# Shaping a minibinder against an MmcQ/YjbR family protein

The starting design was an 80-residue minibinder, built from short helices and long loops, and it had no reliably modelled position on its target. That target was a predicted DNA-binding protein of the MmcQ/YjbR family from Chitinophaga costaii. None of these binders was made or tested, so every structure and outcome here is a computed prediction.

Target sequence: MLSKNNSYEPITLTEKGRVFPPGFFMPTTHPRLPPLAIPLLQNRAPCRTLPAMNIEAFQQYCSSLKGVTEEFPFGENTLVYKVAGKMFVLTDIDTFESINLKADPEEVIERQERYSSVTPGYHMNKKYWITVETNGDVPNKILQEWIKQSYDLVVSKLPRKDREQL

Starting binder: DLAELLAMSPEARRRALLKRRIMGRPYADYLLNGKPPAAAPQGAKPPKSFKDPSNDPAYRQYMRPYMGDDYNPEDDEAQQ

The predicted pose of the binder on its target:
């Protein structure tokens, strides 16, 4: 279930000659790691705690999407974002340790295989929903992209008149 | 209320303050725009978190109409 990460079993990139940003001219001759300047080998540093999405960034991003509402429909702790009455992301605001978001079934499977922080959507329809840890192995930028994709998926299934009112 | 906020860690306090701001907004929207707040569960005590393992049938019966096809806690047991 959390069995596959691309970082766990890469088919080695022994190909030569791939272009990298300056400072990474030989990415394919070695396991993609320059000597001593490799940020990934330095990931024992606290950098994994630095890129975590926090509740303020999460709220600001979700609220920036068009037609979004914020609700606490299940007591005091479950923050739900909707577009045109349909949920696309939710979390426990008191802890903010994970979020649930929607994706196409193929992405649901692929994301669970790629990231150890991604599990089937707790309490949700597991064909379409995943649970993602906010401070796990999914980078903040990717998590924001997934929130947008969840929003877009929900919007894409709205009746045309509802979609046009966004 | 103030004493409780001051006793929190800075991070917990920020979450609590954001939560209070968000919780107040639906009521203001109701007053201004006629959009009622989400209904509270009838006769059931809501769990403290979405991850609450409660299997109370009355709670699930409340959640199912709200979430529709998105709700499937029965599969949690199969996914363990």
């Amino acid at each position: 279930m959390l069995s596959k990460n691309n970082s766990y079993e890469p088919i080695t990139l022994t190909e030569k000659g791939r272009v990298f940003p300056p400072g990474f001219f030989m990415p394919t001759t070695h396991p993609r790691l320059p000597p001593l300047a490799i940020p990934l080998l330095q990931n024992r540093a606290p950098c994994r705690t630095l890129p975590a999405m926090n509740i303020e960034a999460f709220q600001q991003y979700c609220s920036s999407l068009k037609g979004v509402t914020e609700e606490f429909p299940f007591g005091e702790n479950t923050l739900v974002y909707k577009v045109a009455g349909k949920m696309f992301v939710l979390t426990d605001i008191d802890t903010f340790e994970s979020i649930n978001l929607k994706a196409d079934p193929e992405e649901v499977i692929e994301r669970q295989e790629r990231y150890s922080s991604v599990t089937p959507g707790y309490h949700m329809n597991k064909k379409y929903w995943i649970t993602v840890e906010t401070n796990g192995d999914v980078p903040n930028k990717i998590l924001q992209e997934w929130i947008k994709q969840s929003y877009d998926l929900v919007v894409s299934k709205l009746p045309r008149k509802d979609r046009e009112q966004l | 209320d103030l004493a409780e906020l001051l006793a929190m860690s800075p991070e917990a306090r920020r979450r609590a303050l954001l939560k209070r701001r968000i919780m107040g907004r639906p009521y203001a929207d109701y007053l201004l725009n006629g959009k009622p707040p989400a209904a509270a569960p009838q006769g059931a005590k809501p769990p403290k978190s979405f991850k609450d393992p409660s299997n109370d049938p009355a709670y699930r019966q409340y959640m199912r109409p709200y979430m529709g096809d998105d709700y499937n806690p029965e599969d949690d047991e199969a996914q363990q």

A script chose the mutations, applying each set to the best binder so far, the incumbent.

## Helix 2 and the loops

With R15N in helix 2 and S49N in a loop, the first candidate was predicted to bind less strongly than the start. Helix 2 gave up a positive charge, but neither design had a dependable pose, so no contact could explain the drop.

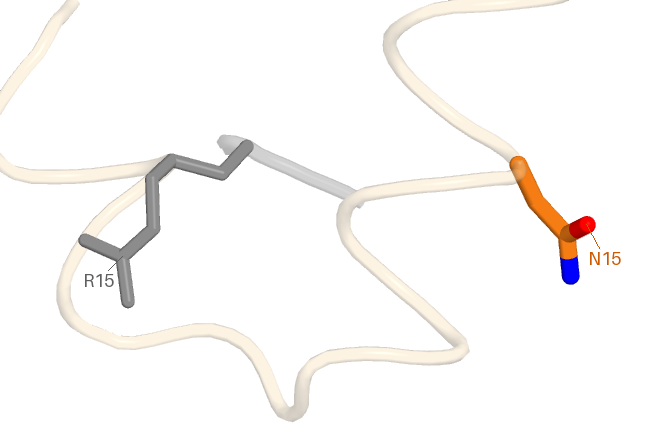
R15N with the old binder laid onto the new pose, the old side chain gray and the new one orange; target residues, blue in these close-ups, are too distant to appear. In every panel, a dashed line is a polar contact in that particular model; the description keeps to bonds found in a majority of the models.

Pairing S49N with the loop mutation D70N was likely a setback. Asparagine keeps the shape of aspartate without its charge, but the pose remained uncertain and the cause unclear.

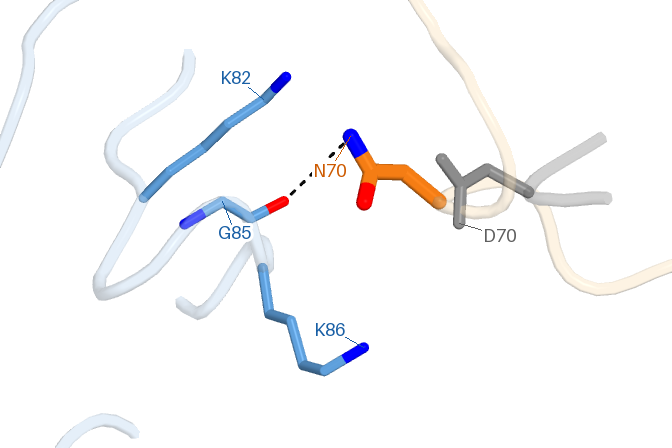
D70N with the old binder laid onto the new pose, beside target Lys82, Gly85 and Lys86.

The candidate with M23L, D69H and P73H was predicted to bind worse. It swapped a hydrophobic residue in helix 2 and put two histidines in a loop, again without a trustworthy pose to interpret. The start remained the incumbent.

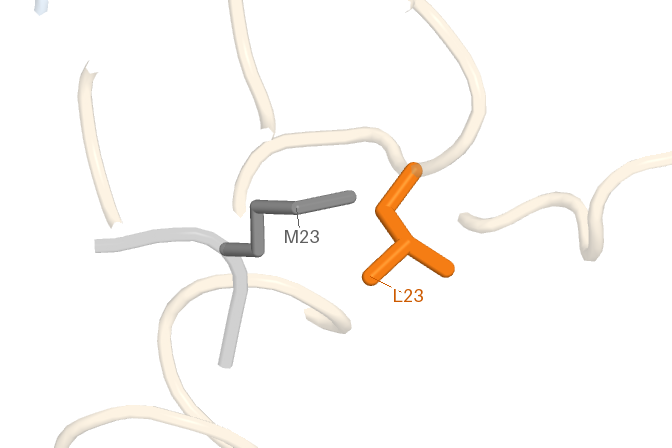
M23L with the old binder laid onto the new pose and no target residue near enough to draw.

For P26L in helix 2 with D52E in a loop, the predicted binding outlook was strongly positive. A credible pose emerged, with binder Leu26 against target Phe72 and binder Glu52 making a backbone hydrogen bond to target His123. Leucine suits both a helix and an aromatic neighbor, so replacing proline may have steadied the helix while adding hydrophobic contact. The two mutations were never separated, so neither could claim the gain. This candidate became the incumbent.

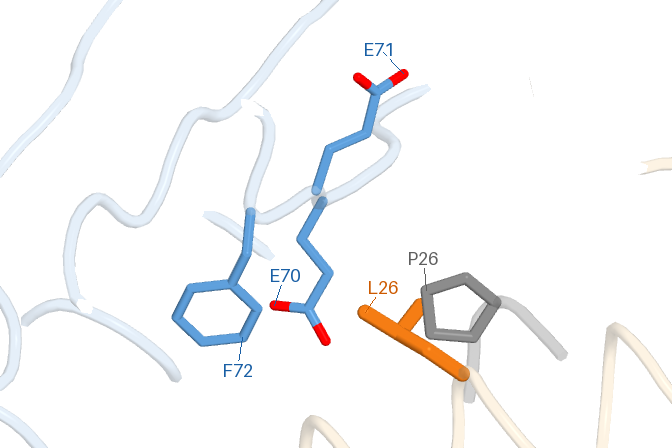
P26L beside target Glu70, Glu71 and Phe72.

## The loops along the target's His123 and Asn125

The computed outcome of F50H, Y71V and P73G was a loss of binding. Binder Phe50 had nestled against target Phe74, Thr78, Leu90, His123 and Met124, with backbone hydrogen bonds to Thr78 and His123. The smaller, more polar histidine held no lasting contact, and the pose shifted. Binder positions 71 and 73 only grazed the target before and after, which made the lost phenyl ring the leading suspect.

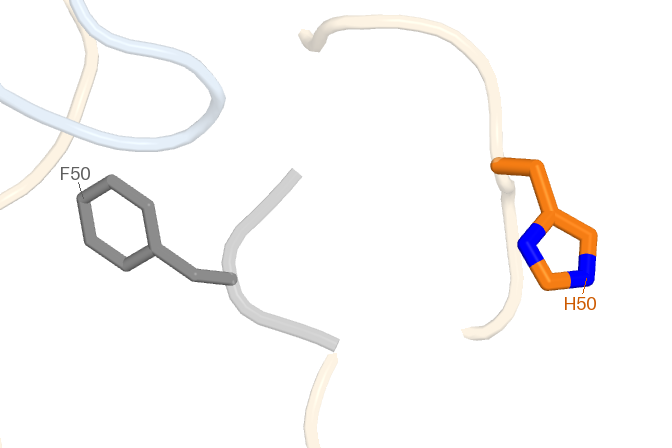
F50H with the old binder laid onto the new pose and no target residue within drawing range.

The predicted affinity with D70Y and Y71R trailed the incumbent's. Binder Asp70 had formed a salt bridge with target Lys102, a hydrogen bond to Trp129 and a backbone pairing with Asn125, while resting against Met87 and Trp129. Tyrosine kept none of this, and binder Arg71 merely brushed target Asn125. The binder moved, and new salt bridges from its Glu74 and Asp75 to target Lys86 and Lys102 apparently did not compensate. A small acid seemed a better fit here than a bulky ring.

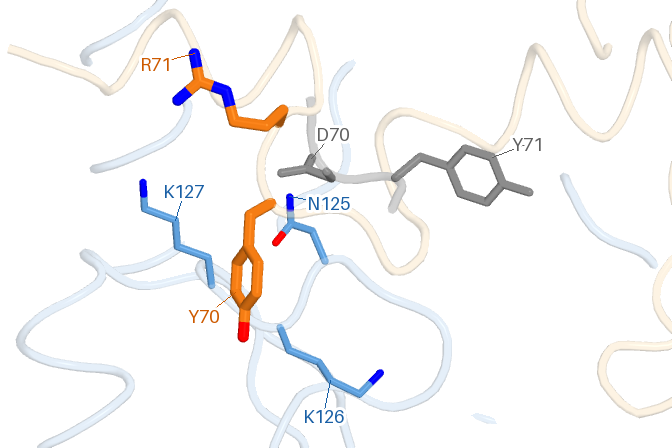
D70Y and Y71R with the old binder laid onto the new pose, near target Asn125, Lys126 and Lys127.

## Helix 2 and the loop anchors

Given K19F and R25H, the binder was expected to bind far less strongly. Both original residues had faced acids: binder Lys19 formed a salt bridge with target Asp94, and binder Arg25 with target Glu70. The lysine also lay against target Glu76 and Ile93 and hydrogen-bonded to the Glu76 backbone. The candidate had no reliable pose, plausibly because neither phenylalanine nor a mostly neutral histidine could supply the missing charge.

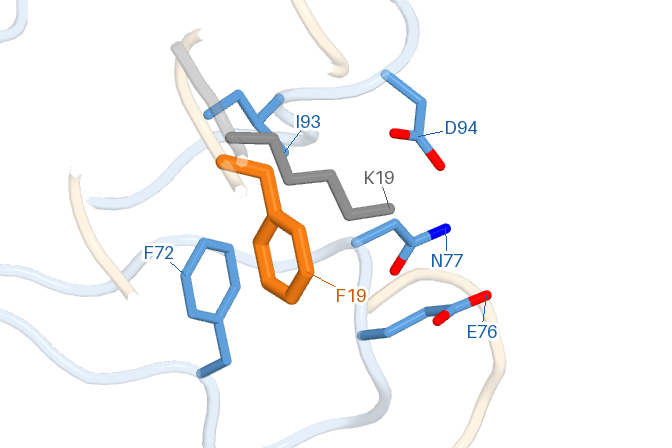
K19F with the variant laid onto the earlier design's pose, among target Phe72, Glu76, Asn77, Ile93 and Asp94.

The combination of L26Y, D70E and P73L was likely a major setback. It enlarged the leucine resting on target Phe72, lengthened the acid paired with target Lys102 and replaced a proline that only skimmed target His123. The model could no longer place the binder with confidence. Either larger side chain might have spoiled a close fit, but the cause could not be isolated.

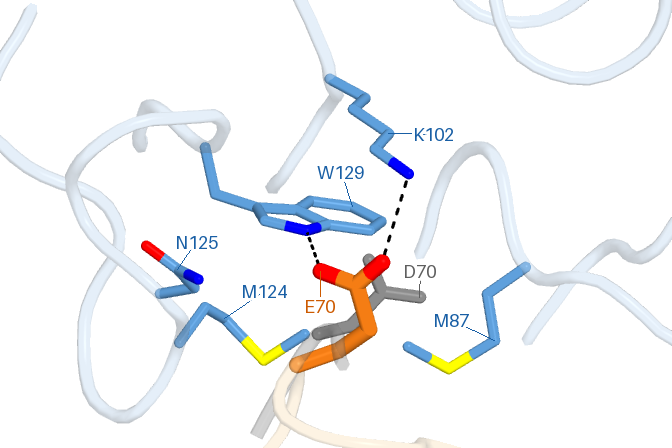
D70E among target Met87, Lys102, Met124, Asn125 and Trp129.

As for P46F with F50L, the prediction was weaker binding. Binder Phe46 reached target Phe74, where the proline had only brushed target Pro73. Binder Leu50, however, touched just target Leu90 and Thr91, without the phenylalanine's broad packing or backbone hydrogen bonds, and the pose shifted. Together with the histidine candidate, this suggested that position 50 needed a side chain both large and nonpolar.

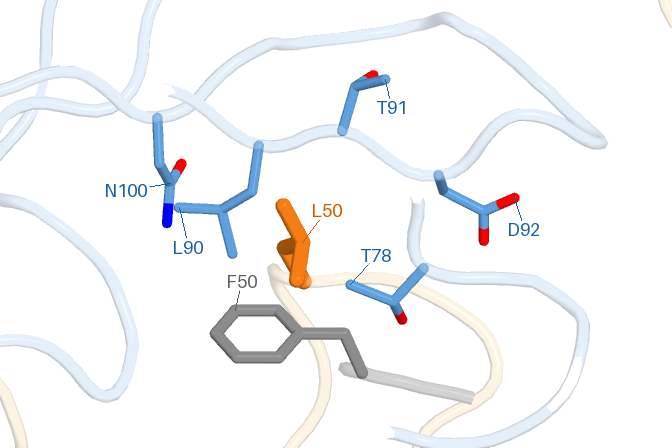
F50L with the old binder laid onto the new pose, near target Thr78, Leu90, Thr91, Asp92 and Asn100.

The modelled outlook for I22M, M63L and Y71E was strongly negative. Binder Ile22 had sat against target Glu70, Phe72 and Leu79, and binder Met63 against target Phe74, while binder Tyr71 was peripheral. No dependable pose survived. The first two swaps preserved hydrophobicity, so shape may have mattered, though the added negative charge could also have contributed. The P26L and D52E design was still the incumbent.

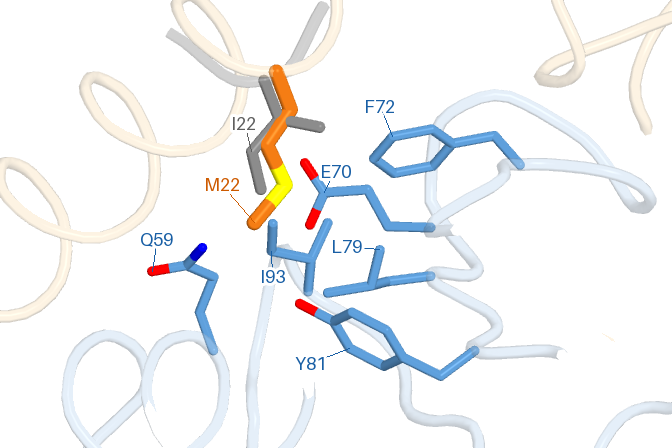
I22M among target Gln59, Glu70, Phe72, Leu79, Tyr81 and Ile93.

## Helix 3 and the loop leading into it

The predicted outcome of Q61K and P65E, both in helix 3, was a gain in binding. Neither position had a lasting target contact before or after, so any benefit was presumably indirect. Removing proline can regularize a helix, and a lysine and glutamate four residues apart can pair along its surface. Elsewhere, binder Ala38 and Pro46 settled against target Pro73 and Gly75, while binder Lys19 traded its bonds to target Glu76 and Asp94 for one to Asn77. Both mutations were kept.

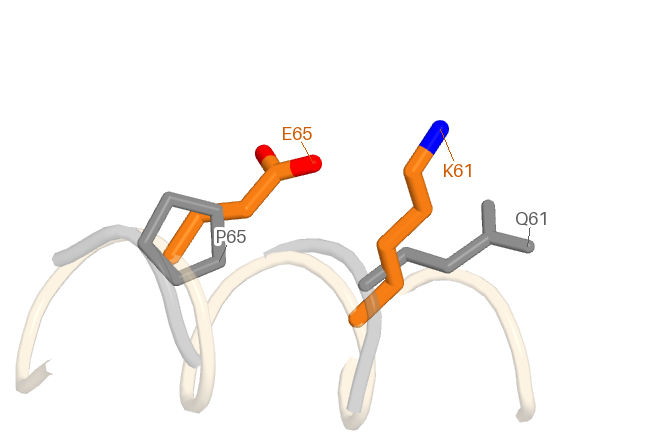
Q61K and P65E, with no target residue close enough to draw.

The computed affinity with A39G, A40L and Y62V exceeded the incumbent's. Binder Leu40 lay against target Phe74 and Gly75, where alanine had only grazed Pro73, and binder Gly39 stayed marginal. Binder Val62 still touched target Phe74 but gave up the tyrosine's packing and hydrogen bond with target Pro73. The salt bridge from binder Lys19 to target Asp94 also returned. Leucine's hydrophobic cover of the target loop was a plausible contributor, and all three mutations carried forward.

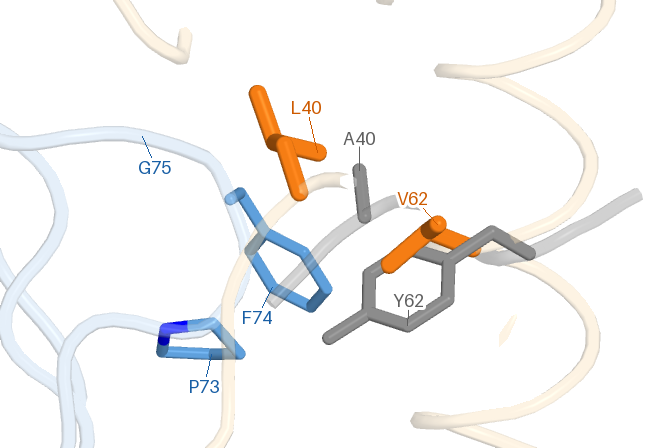
Y62V and A40L beside target Pro73, Phe74 and Gly75.

With K51Y and Y66R added, the binder was predicted to bind more strongly. Binder Lys51 had touched only target Tyr122. Tyrosine spread across target Asp92, Ser98, Asn100, Tyr122 and Thr131, hydrogen-bonding to both the backbone and side chain of Asn100. A ring with a hydroxyl tip suits such a broad, partly polar surface.

Binder position 66 meanwhile lost its hold on target Glu71, Val80, Lys82 and Met87, with the arginine packing on Phe74 and bonding to the Pro73 backbone. That made binder Tyr51 the likelier source of the gain, though it was never tried alone. This candidate became the incumbent.

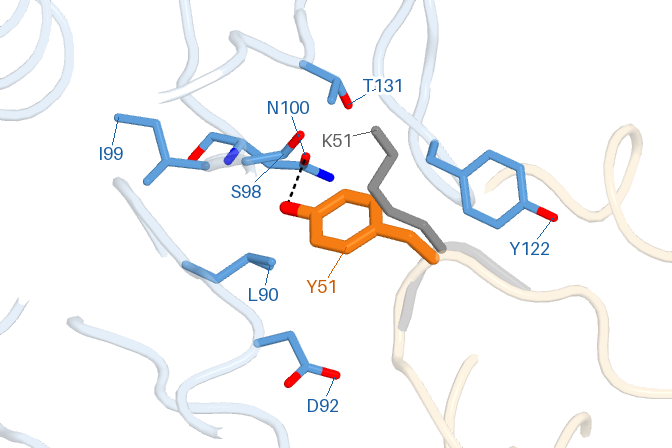
K51Y with the old binder laid onto the new pose, among target Leu90, Asp92, Ser98, Ile99, Asn100, Tyr122 and Thr131.

## Charged residues at the interface

Combining K19E, R20K and M63F was likely a large setback. Binder Glu19 touched target Phe72 and Ile93, but it lost the salt bridge to Asp94 and brought a negative charge close to Glu76. Binder position 20 stayed clear of the target, and binder Phe63 added target Phe74 to the methionine's contact with His123. Charge reversal was the most plausible cause, consistent with the earlier K19F candidate, which had also removed the lysine.

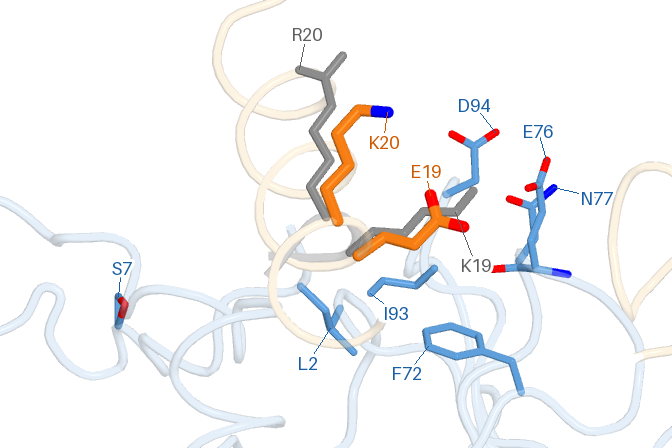
K19E and R20K near target Leu2, Ser7, Phe72, Glu76, Asn77, Ile93 and Asp94.

For the E52S and D70E candidate, the prediction was much weaker binding. Binder Ser52 only skimmed target Tyr122 and His123, losing the backbone hydrogen bond to the latter. Binder Glu70 kept its bonds to target Lys102, Asn125 and Trp129 but no longer touched Met87. Binder Leu26 also left target Phe72, and binder Tyr51 lost its contacts with target Thr131 and the Asn100 backbone. The longer acid may have nudged the binder out of register, although the serine could equally have been responsible.

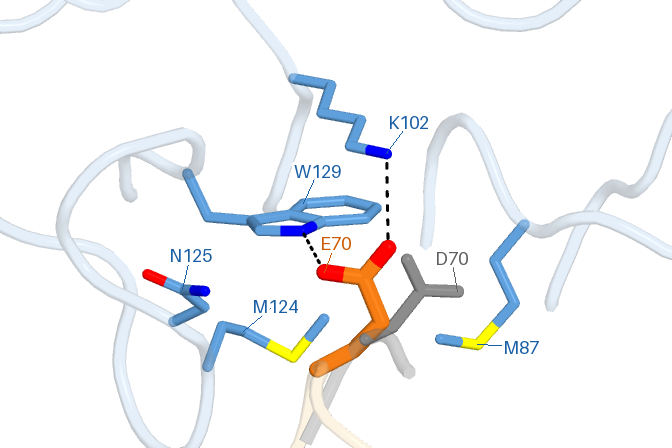
D70E beside target Met87, Lys102, Met124, Asn125 and Trp129.

## The final interface

The best design overall was the incumbent formed by K51Y and Y66R, which also carried P26L, A39G, A40L, D52E, Q61K, Y62V and P65E. It had a confidently modelled interface and was predicted to bind far better than the start.

Final binder: DLAELLAMSPEARRRALLKRRIMGRLYADYLLNGKPPAGLPQGAKPPKSFYEPSNDPAYRKVMRERMGDDYNPEDDEAQQ

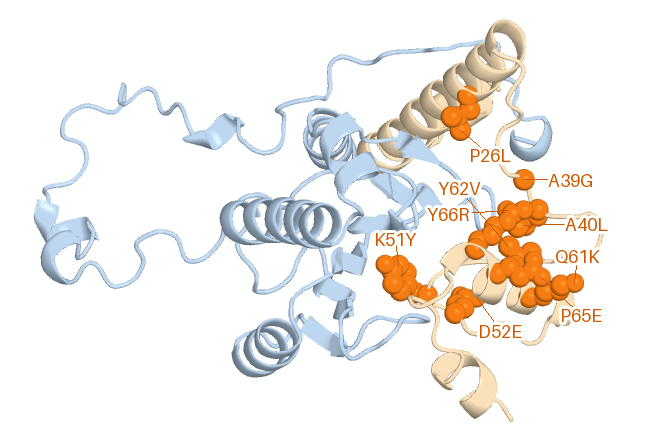
The whole final complex, with the target pale blue, the binder pale orange and side chains that differ from the start as orange spheres.

On helix 2, the predictions favored hydrophobic Ile22 and Leu26 against target Phe72, with positive Lys19 and Arg25 facing target Glu76, Asp94 and Glu70. In the long loop, they favored Leu40 on target Phe74, a large nonpolar ring at 50 against target Leu90 and His123, and a hydrogen-bonding ring at 51 reaching target Asn100. Binder Glu52 added a backbone bond to target His123, helix 3 covered target Phe74, and the short acid Asp70 met target Lys102 and Trp129.

Since mutations always came in groups, these preferences remain inferences. The predictions argued against removing or reversing the charge at binder position 19, shrinking Phe50, and neutralizing or lengthening Asp70. They also leaned toward keeping proline out of helical positions 26 and 65.